# Antibody Fv mutations against an ABM domain-containing protein

The target is an ABM domain-containing protein from a Rubrobacteraceae bacterium.

Target sequence (residues cited without a prefix): MFARVTQLDVRPERLHEGHREIEEHVIPALRMQVGYSGGLLLANPGGGKMLAVSLWEDEQKMHATDEASHWFRVFGADVTEGTVTDVENYEVYQARLTHPEP

Starting Fv (heavy chain H: and light chain L:, each numbered sequentially): VH: EVQLVESGGGLVQPGGSLRLSCAASGFTSSRDSANWVRQAPGKGLEWVSYISANGRDTYYADSVKGRFTISRDNAKNSLYLQMNSLRAEDTAVYYCARSNFSFSDGGLTDLIVYWGQGTLVTVSS VL: DIVMTQSPLSLPVTPGEPASISCRSSQSLDGGTVVNFLDWYLQKPGQSPQLLIYLVSNRASGVPDRFSGSGSGTDFTLKISRVEAEDVGVYYCMQSLPKYTFGQGTRLEIK

Predicted complex (target, then binder):
């Protein structure tokens, strides 16, 4: 499993609205992509930085979306009044969530 | 009604400079990205430059990179193109164009929807 | 850079007859997604361009249903089921993955 990690500098006061716009418009489109396996949207406690993590079945499926992901990044920067500062790819060594629901 | 009006075109010698302006009305506009697209006389459309709605992301065609600068003033609802080191091949009608994000099942694009009437730039020795 | 190639460049048509315009890209326009980043524009004589079709097959608001688009990957087609006099102009395909690139245009004329 592979991850594309996008780092944004954001205006902290835009974080809540930016998250809502991303949830409404970006996440539904991401779920349709071939090989999309989930994601995380992280913000530091000060709210001035976000990490958008998309997870992919394999490296090939992740890289097939390199060009199309441009529009997701531009949209994310726009709604947060921010700037994309880095995009980096990772192999996922381990992922565990420990809050099971009945 | 949405309107885009370009201005600042004219006759200029090679190596000269011009600044194009585009005034928008009928938009709430804070979420619209913008473009300049040009058309040489009797020729096809050529994309020139893009600027995001917040003004922080800019892109240029290779043919103008380093010579042209796109900018915007959202308080005035205005778009600008600073053109330096002009060449004869820059002779064209320059269109201001506004985009908005189009969301579909499985995709997101920044779709060019609204166009101005254009302003003519003539670069002639 | 992605190159967009249109065929034919000139298309004389008798009113009431169908028309077909081909657009080919130098690389796939799906970008690894289930959509293809290909739009169509019409520029009528003396006018600015106007959006006709987006994401291959979606008609823009106010576009008559005699216009349709199809294709995927590198090959795309715009069809007009019955050409009318107001359809005269230059048709451009454009890719948006992610920089914008227009085809060279197809001039549709009434013969």
């Amino acid at each position: 499993m592979f991850a594309r990690v996008t780092q944004l500098d954001v205006r902290p006061e835009r974080l809540h609205e930016g998250h809502r716009e991303i949830e409404e418009h970006v996440i539904p489109a991401l779920r349709m992509q071939v090989g999309y396996s989930g994601g995380l949207l992280l913000a530091n406690p000060g709210g001035g930085k976000m990490l958008a993590v998309s997870l992919w079945e394999d490296e090939q499926k992740m890289h097939a979306t390199d060009e199309a992901s441009h529009w997701f990044r531009v949209f994310g920067a726009d709604v947060t009044e921010g700037t994309v500062t880095d995009v980096e790819n990772y192999e996922v060594y381990q992922a565990r969530l420990t809050h099971p629901e009945p | 009604e949405v309107q885009l009006v370009e201005s600042g075109g004219g006759l200029v010698q090679p190596g000269g400079s011009l600044r194009l302006s585009c005034a928008a009305s009928g938009f709430t506009s804070s979420r619209d990205s913008a473009n300049w697209v040009r058309q040489a006389p009797g020729k096809g459309l050529e994309w020139v430059s893009y600027i995001s709605a917040n003004g922080r992301d800019t892109y240029y065609a290779d043919s103008v990179k380093g010579r042209f600068t796109i900018s915007r003033d959202n308080a005035k609802n205005s778009l600008y193109l600073q053109m330096n080191s002009l060449r004869a091949e820059d002779t064209a009608v320059y269109y201001c164009a506004r985009s908005n994000f189009s969301f579909s099942d499985g995709g997101l694009t920044d779709l060019i929807v609204y166009w101005g009437q254009g302003t003519l730039v003539t670069v002639s020795s | 850079d992605i190159v967009m190639t249109q065929s034919p460049l000139s298309l004389p048509v008798t009113p009431g007859e169908p028309a077909s315009i081909s657009c080919r890209s130098s690389q796939s326009l799906d970008g690894g997604t289930v959509v293809n980043f290909l739009d169509w524009y019409l520029q009528k004589p003396g006018q600015s361009p106007q959006l006709l079709i987006y994401l291959v097959s979606n008609r823009a608001s106010g576009v008559p249903d005699r216009f349709s688009g199809s294709g995927s990957g590198t090959d795309f087609t715009l069809k007009i089921s019955r050409v009318e006099a107001e359809d005269v102009g230059v048709y451009y395909c454009m890719q948006s993955l992610p920089k914008y690139t227009f085809g060279q245009g197809t001039r549709l004329e009434i013969k």

All structures and outcomes are computed rather than measured, with binding predicted from a model's interface score.

## Step 1. L:P98N

L:P98 in CDR-L3 packs against E67, H70 and W71 on a target helix. The mutant is superior to the starting design by the score and becomes the running best. L:N98 and L:Q27 both gain hydrogen bonds to E67, although L:F37 loses contact with W71. The amide probably suits this carboxylate because, unlike proline, it can donate hydrogen bonds.

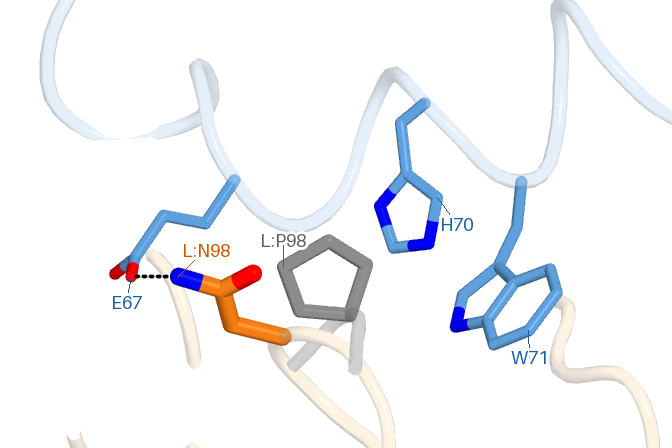
L:P98N near E67, H70 and W71, with the old side chain gray, the new one orange and target residues blue. Throughout, dashed lines are the polar contacts of just the one model drawn; a bond that most other predictions lack is treated as absent in the text.

## Step 2. H:A53H/H:F103E/L:L97H

H:A53 grazes D78, H:F103 packs against H25 and F75, and L:L97 rests on E67 and A68. By the score, this combination is far inferior to the running best. No reliable binding pose emerges. Replacing two hydrophobic contacts with polar groups may be responsible, but the individual effects cannot be separated.

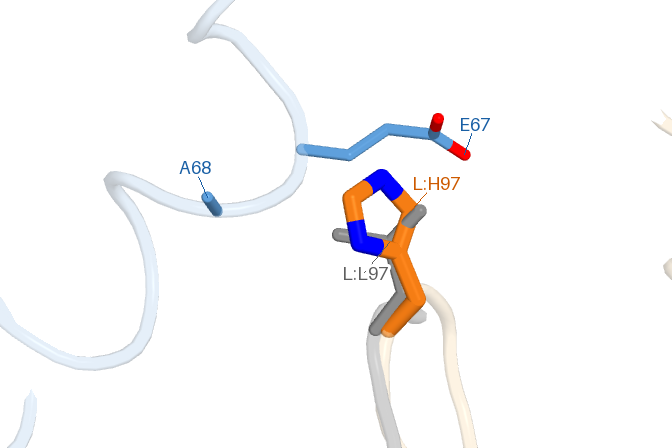
L:L97H overlaid on the earlier design's pose, with E67 and A68.

## Step 3. H:R31H/L:V34L/L:L97S

H:R31 in CDR-H1 forms salt bridges with D78 and E81 and hydrogen-bonds to the D78 backbone, while lying near the like-charged R14. L:V34 touches M32, and L:L97 contacts E67 and A68. The variant proves far inferior, and its placement on the target is uncertain. Histidine lacks arginine's reach and dependable charge, though either light-chain mutation could also contribute.

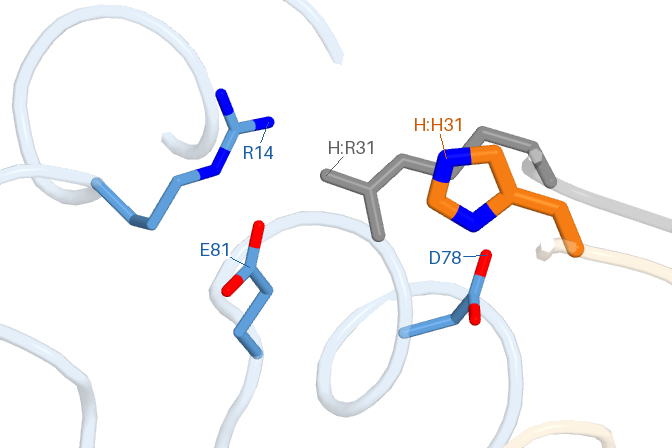
H:R31H with R14, D78 and E81.

## Step 4. H:D57K/H:D105I/H:L108V

H:D57 lightly touches V74 and A77, and H:D105 brushes M32. H:L108 in CDR-H3 sits against the aromatic cluster of W71, F72 and F75. The score places this variant far below the running best, with no dependable pose. Valine may be too short to fill the cluster, but that mutation is not tested alone.

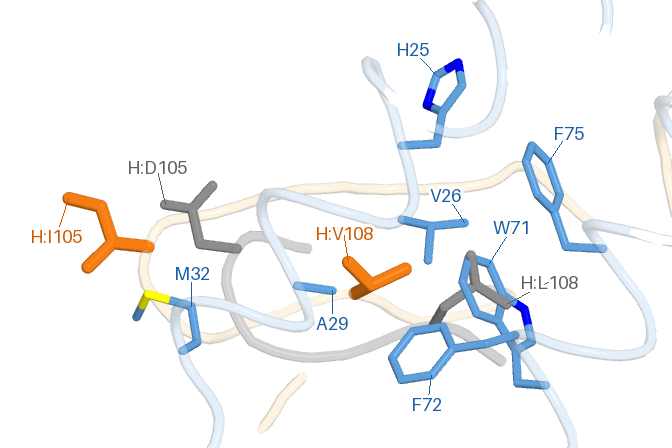
H:L108V and H:D105I with H25, V26, A29, M32, W71, F72 and F75.

## Step 5. L:L97N

L:L97 packs against E67 and A68. Changing it alone gives a far inferior score. Asparagine retains only the E67 contact, while L:Q27 and L:N98 lose their hydrogen bonds to E67 and L:V34 leaves M32. Leucine's nonpolar surface appears to fit against A68 and hold the neighboring loops in position.

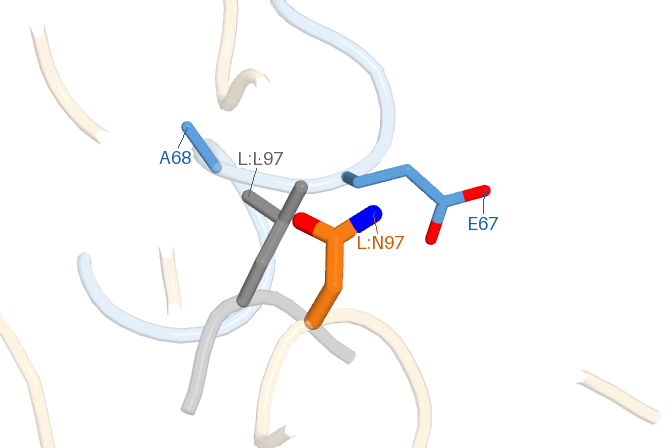
L:L97N beside E67 and A68.

## Step 6. H:R31E

This mutation reverses the charge of H:R31, which pairs with D78 and E81 near R14. The result is far inferior to the running best, and the model finds no convincing pose. Repulsion from the two carboxylates probably outweighs any attraction to R14.

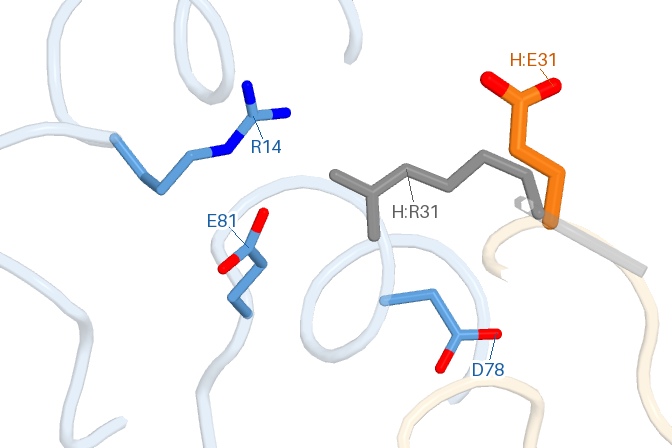
H:R31E among R14, D78 and E81.

## Step 7. L:G32V

L:G32 in CDR-L1 makes a backbone-to-backbone hydrogen bond with A64. By the score, valine is far inferior here. The complex has no well-defined pose, suggesting that a branched side chain crowds this close approach or disfavors the loop's shape.

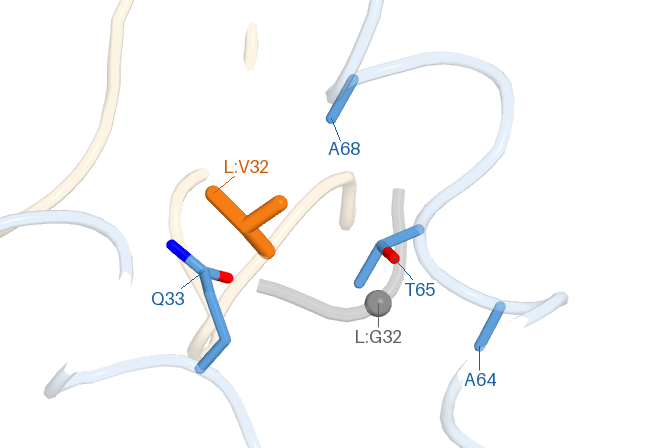
L:G32V superposed on the earlier design's pose, with Q33, A64, T65 and A68.

## Step 8. H:A53V/L:V34I/L:S96D

H:A53 is in slight contact with D78, L:V34 packs on M32, and the L:S96 backbone hydrogen-bonds to W71. Together, the mutations are inferior to the running best. Both light-chain contacts persist and H:V53 packs against D78, but H:N54 loses its backbone hydrogen bond to D78. Added bulk may disturb CDR-H2, although no single mutation can be blamed.

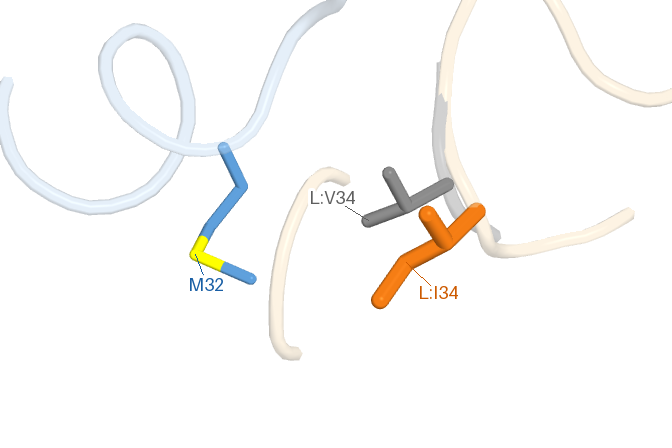
L:V34I next to M32.

## Step 9. H:F103H

H:F103 in CDR-H3 lies against H25 and F75. The histidine variant scores as far inferior and cannot be placed reliably. Its smaller, more polar ring probably replaces too little of phenylalanine's hydrophobic packing.

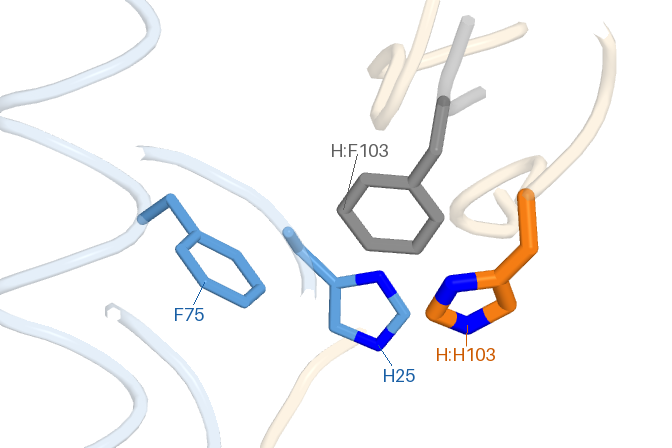
H:F103H mapped onto the earlier design's pose, with H25 and F75.

## Step 10. H:Y50S/H:F103Y/L:Y100R

H:Y50 packs against W71 and V74, H:F103 against H25 and F75, and L:Y100 against W71. This set is inferior by the score. H:Y103 and L:R100 preserve their predecessors' contacts, but H:S50 makes no stable contact. H:L108 gains H25 and L:F37 regains W71, whereas H:N54 loses hydrogen bonds to A77 and D78 and H:Y59 leaves V74. Removing two aromatic rings around W71 is a plausible, unisolated cause.

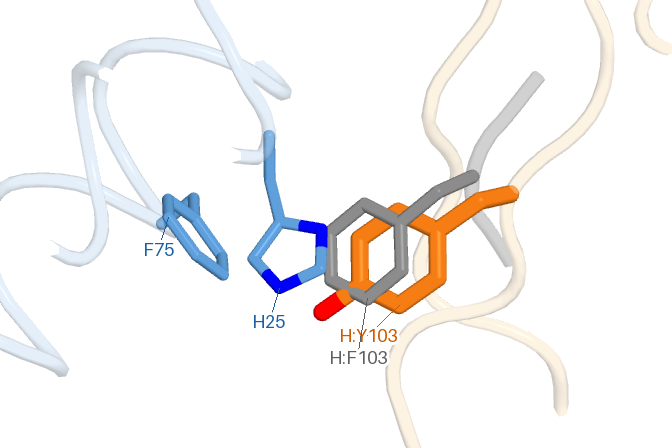
H:F103Y against H25 and F75.

## Step 11. L:G32P

Proline replaces the glycine whose backbone bonds to A64. The score is far inferior to that of the running best, and no credible pose is found. Proline restricts the backbone and lacks an amide hydrogen. Taken with the valine result, this suggests a need for glycine's small size or flexibility.

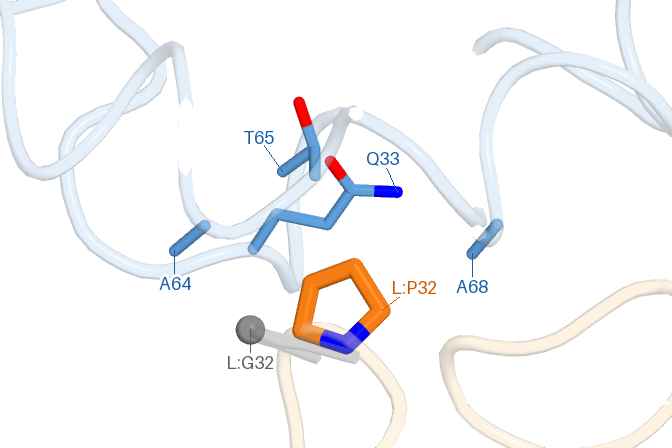
L:G32P with Q33, A64, T65 and A68.

## Step 12. H:N54S/H:D57S/L:T33S

In CDR-H2, H:N54 hydrogen-bonds to the backbones of A77 and G82 and, through its own backbone, to D78. H:D57 skims V74 and A77, while L:T33 packs on Q33. The triple mutant is superior by the score, and all three mutations carry forward.

H:S54 now bonds to D78 through both side chain and backbone, and H:S52 and the H:A53 backbone add hydrogen bonds to the same residue. H:S57 packs on V74, H:R56 packs on E81, and L:S33 retains Q33, though L:F37 loses A68. Smaller side chains and one less negative charge may let CDR-H2 close around D78, but the credit belongs to the set.

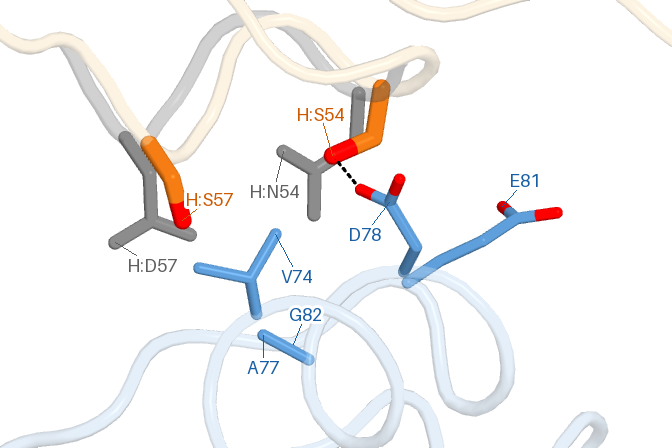
H:N54S and H:D57S with V74, A77, D78, E81 and G82.

## Step 13. H:S54H/H:G106R/L:L97Y

H:S54 bonds to D78, and H:G106 lies loosely beside P28, A29 and M32. L:L97 packs on E67 and A68, its backbone bonding to W71. These larger residues yield a far inferior score. H:H54 preserves the D78 bonds, H:R106 only brushes Q33, and L:Y97 retains just E67. Despite a new salt bridge between H:R31 and E21, hydrogen bonds from H:T109 to W71 and from L:G32 to target V34 disappear. Tyrosine may fit poorly at L:97, though its effect is not isolated.

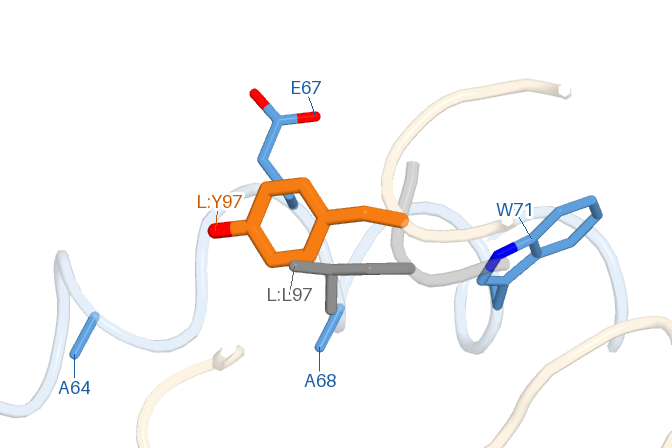
L:L97Y with A64, E67, A68 and W71.

## Step 14. L:S33G

L:S33 in CDR-L1 packs against Q33 in a target loop. Glycine is superior by the score, making this variant the running best. L:G33 only grazes M32, Q33 and V34. Elsewhere, L:Q27 packs on E67 and L:K99 on H70, while H:S54 and H:S57 lose packing on D78 and V74, respectively. The local contacts do not explain the gain, but added flexibility may help the light chain settle.

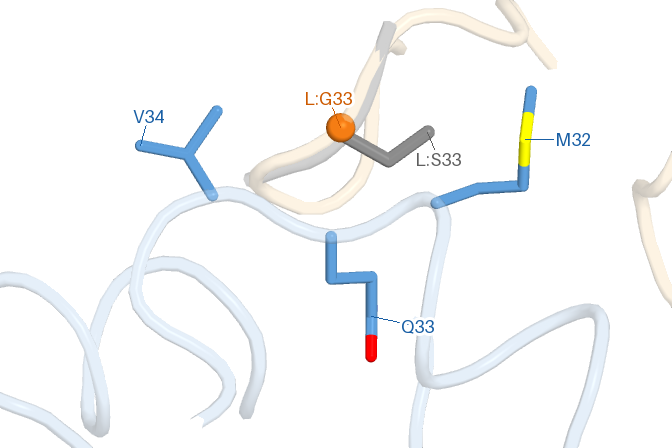
L:S33G near M32, Q33 and V34.

## Step 15. H:D110E

H:D110 in CDR-H3 packs against W71. Lengthening it by one methylene gives a design inferior to the running best. Glutamate keeps the same contact and nothing else is gained or lost, so the contacts leave the decline unexplained.

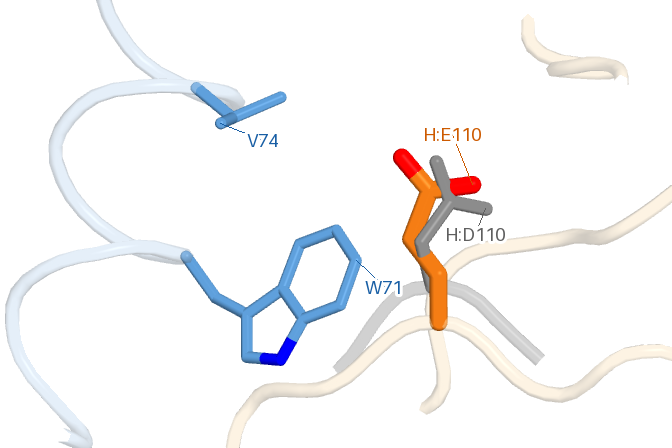
H:D110E beside W71 and V74.

## Step 16. H:R56Y

H:R56 in CDR-H2 hydrogen-bonds to the E81 backbone and packs along E81 and G82. By the score, the tyrosine variant is inferior. It keeps the packing but loses the hydrogen bond. L:F37 regains A68, while L:Q27 loses packing on E67 and both L:N98 and L:K99 leave H70. Arginine's flexible, positively charged donor probably suits this acidic loop better.

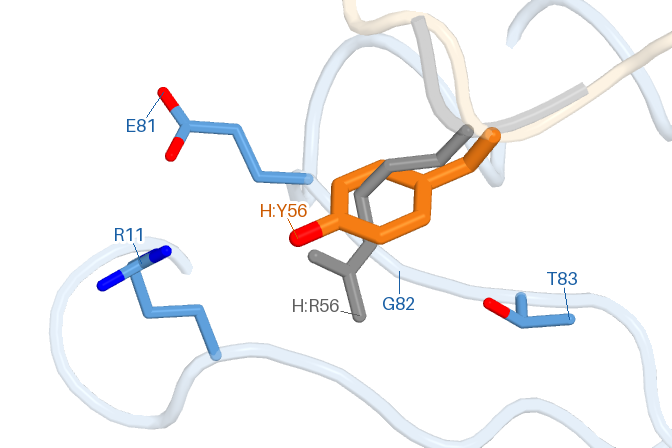
H:R56Y with R11, E81, G82 and T83.

## Final design and target preferences

The best design is that of step 14, carrying H:N54S/H:D57S/L:T33G/L:P98N. It is far superior to the start by the score, and its interface is predicted with confidence.

Final sequence: VH: EVQLVESGGGLVQPGGSLRLSCAASGFTSSRDSANWVRQAPGKGLEWVSYISASGRSTYYADSVKGRFTISRDNAKNSLYLQMNSLRAEDTAVYYCARSNFSFSDGGLTDLIVYWGQGTLVTVSS VL: DIVMTQSPLSLPVTPGEPASISCRSSQSLDGGGVVNFLDWYLQKPGQSPQLLIYLVSNRASGVPDRFSGSGSGTDFTLKISRVEAEDVGVYYCMQSLNKYTFGQGTRLEIK

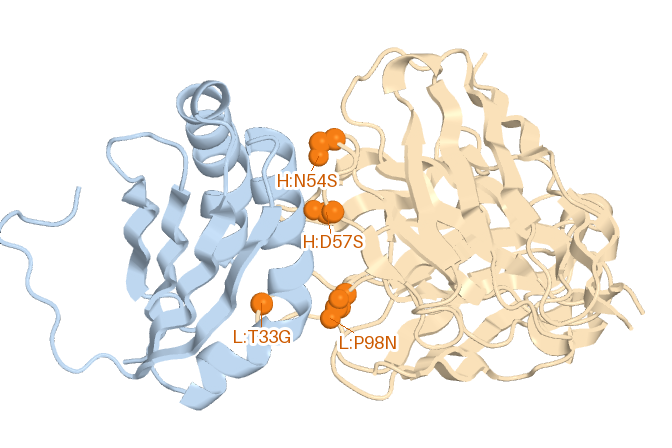
The final complex, with the target pale blue, the binder pale orange and side chains that differ from the start as orange spheres.

The predictions favor hydrophobic coverage of the helical face bearing W71, F72, V74 and F75. H:Y50, H:F101, H:L108 and L:Y100 surround W71, while H:F103 spans H25 and F75. The evidence from single mutations supports phenylalanine at H:103, leucine at L:97 against A68, and aspartate over glutamate at H:110.

At the acidic edges, the predictions favor hydrogen-bond donors and positive charge: asparagine at L:98 for E67, and arginine at H:56 for the E81 backbone. H:31 also favors arginine, which pairs with E21 in the final model and with D78 and E81 in an earlier one. Serines at H:54 and H:57 suit the region around D78, although they are supported only as part of a combination. Glycines at L:32 and L:33 appear to help CDR-L1 approach Q33, V34 and A64.

The predictions argue against negative charge at H:31, valine or proline at L:32, tyrosine at H:56, and smaller polar replacements for H:F103 or L:L97.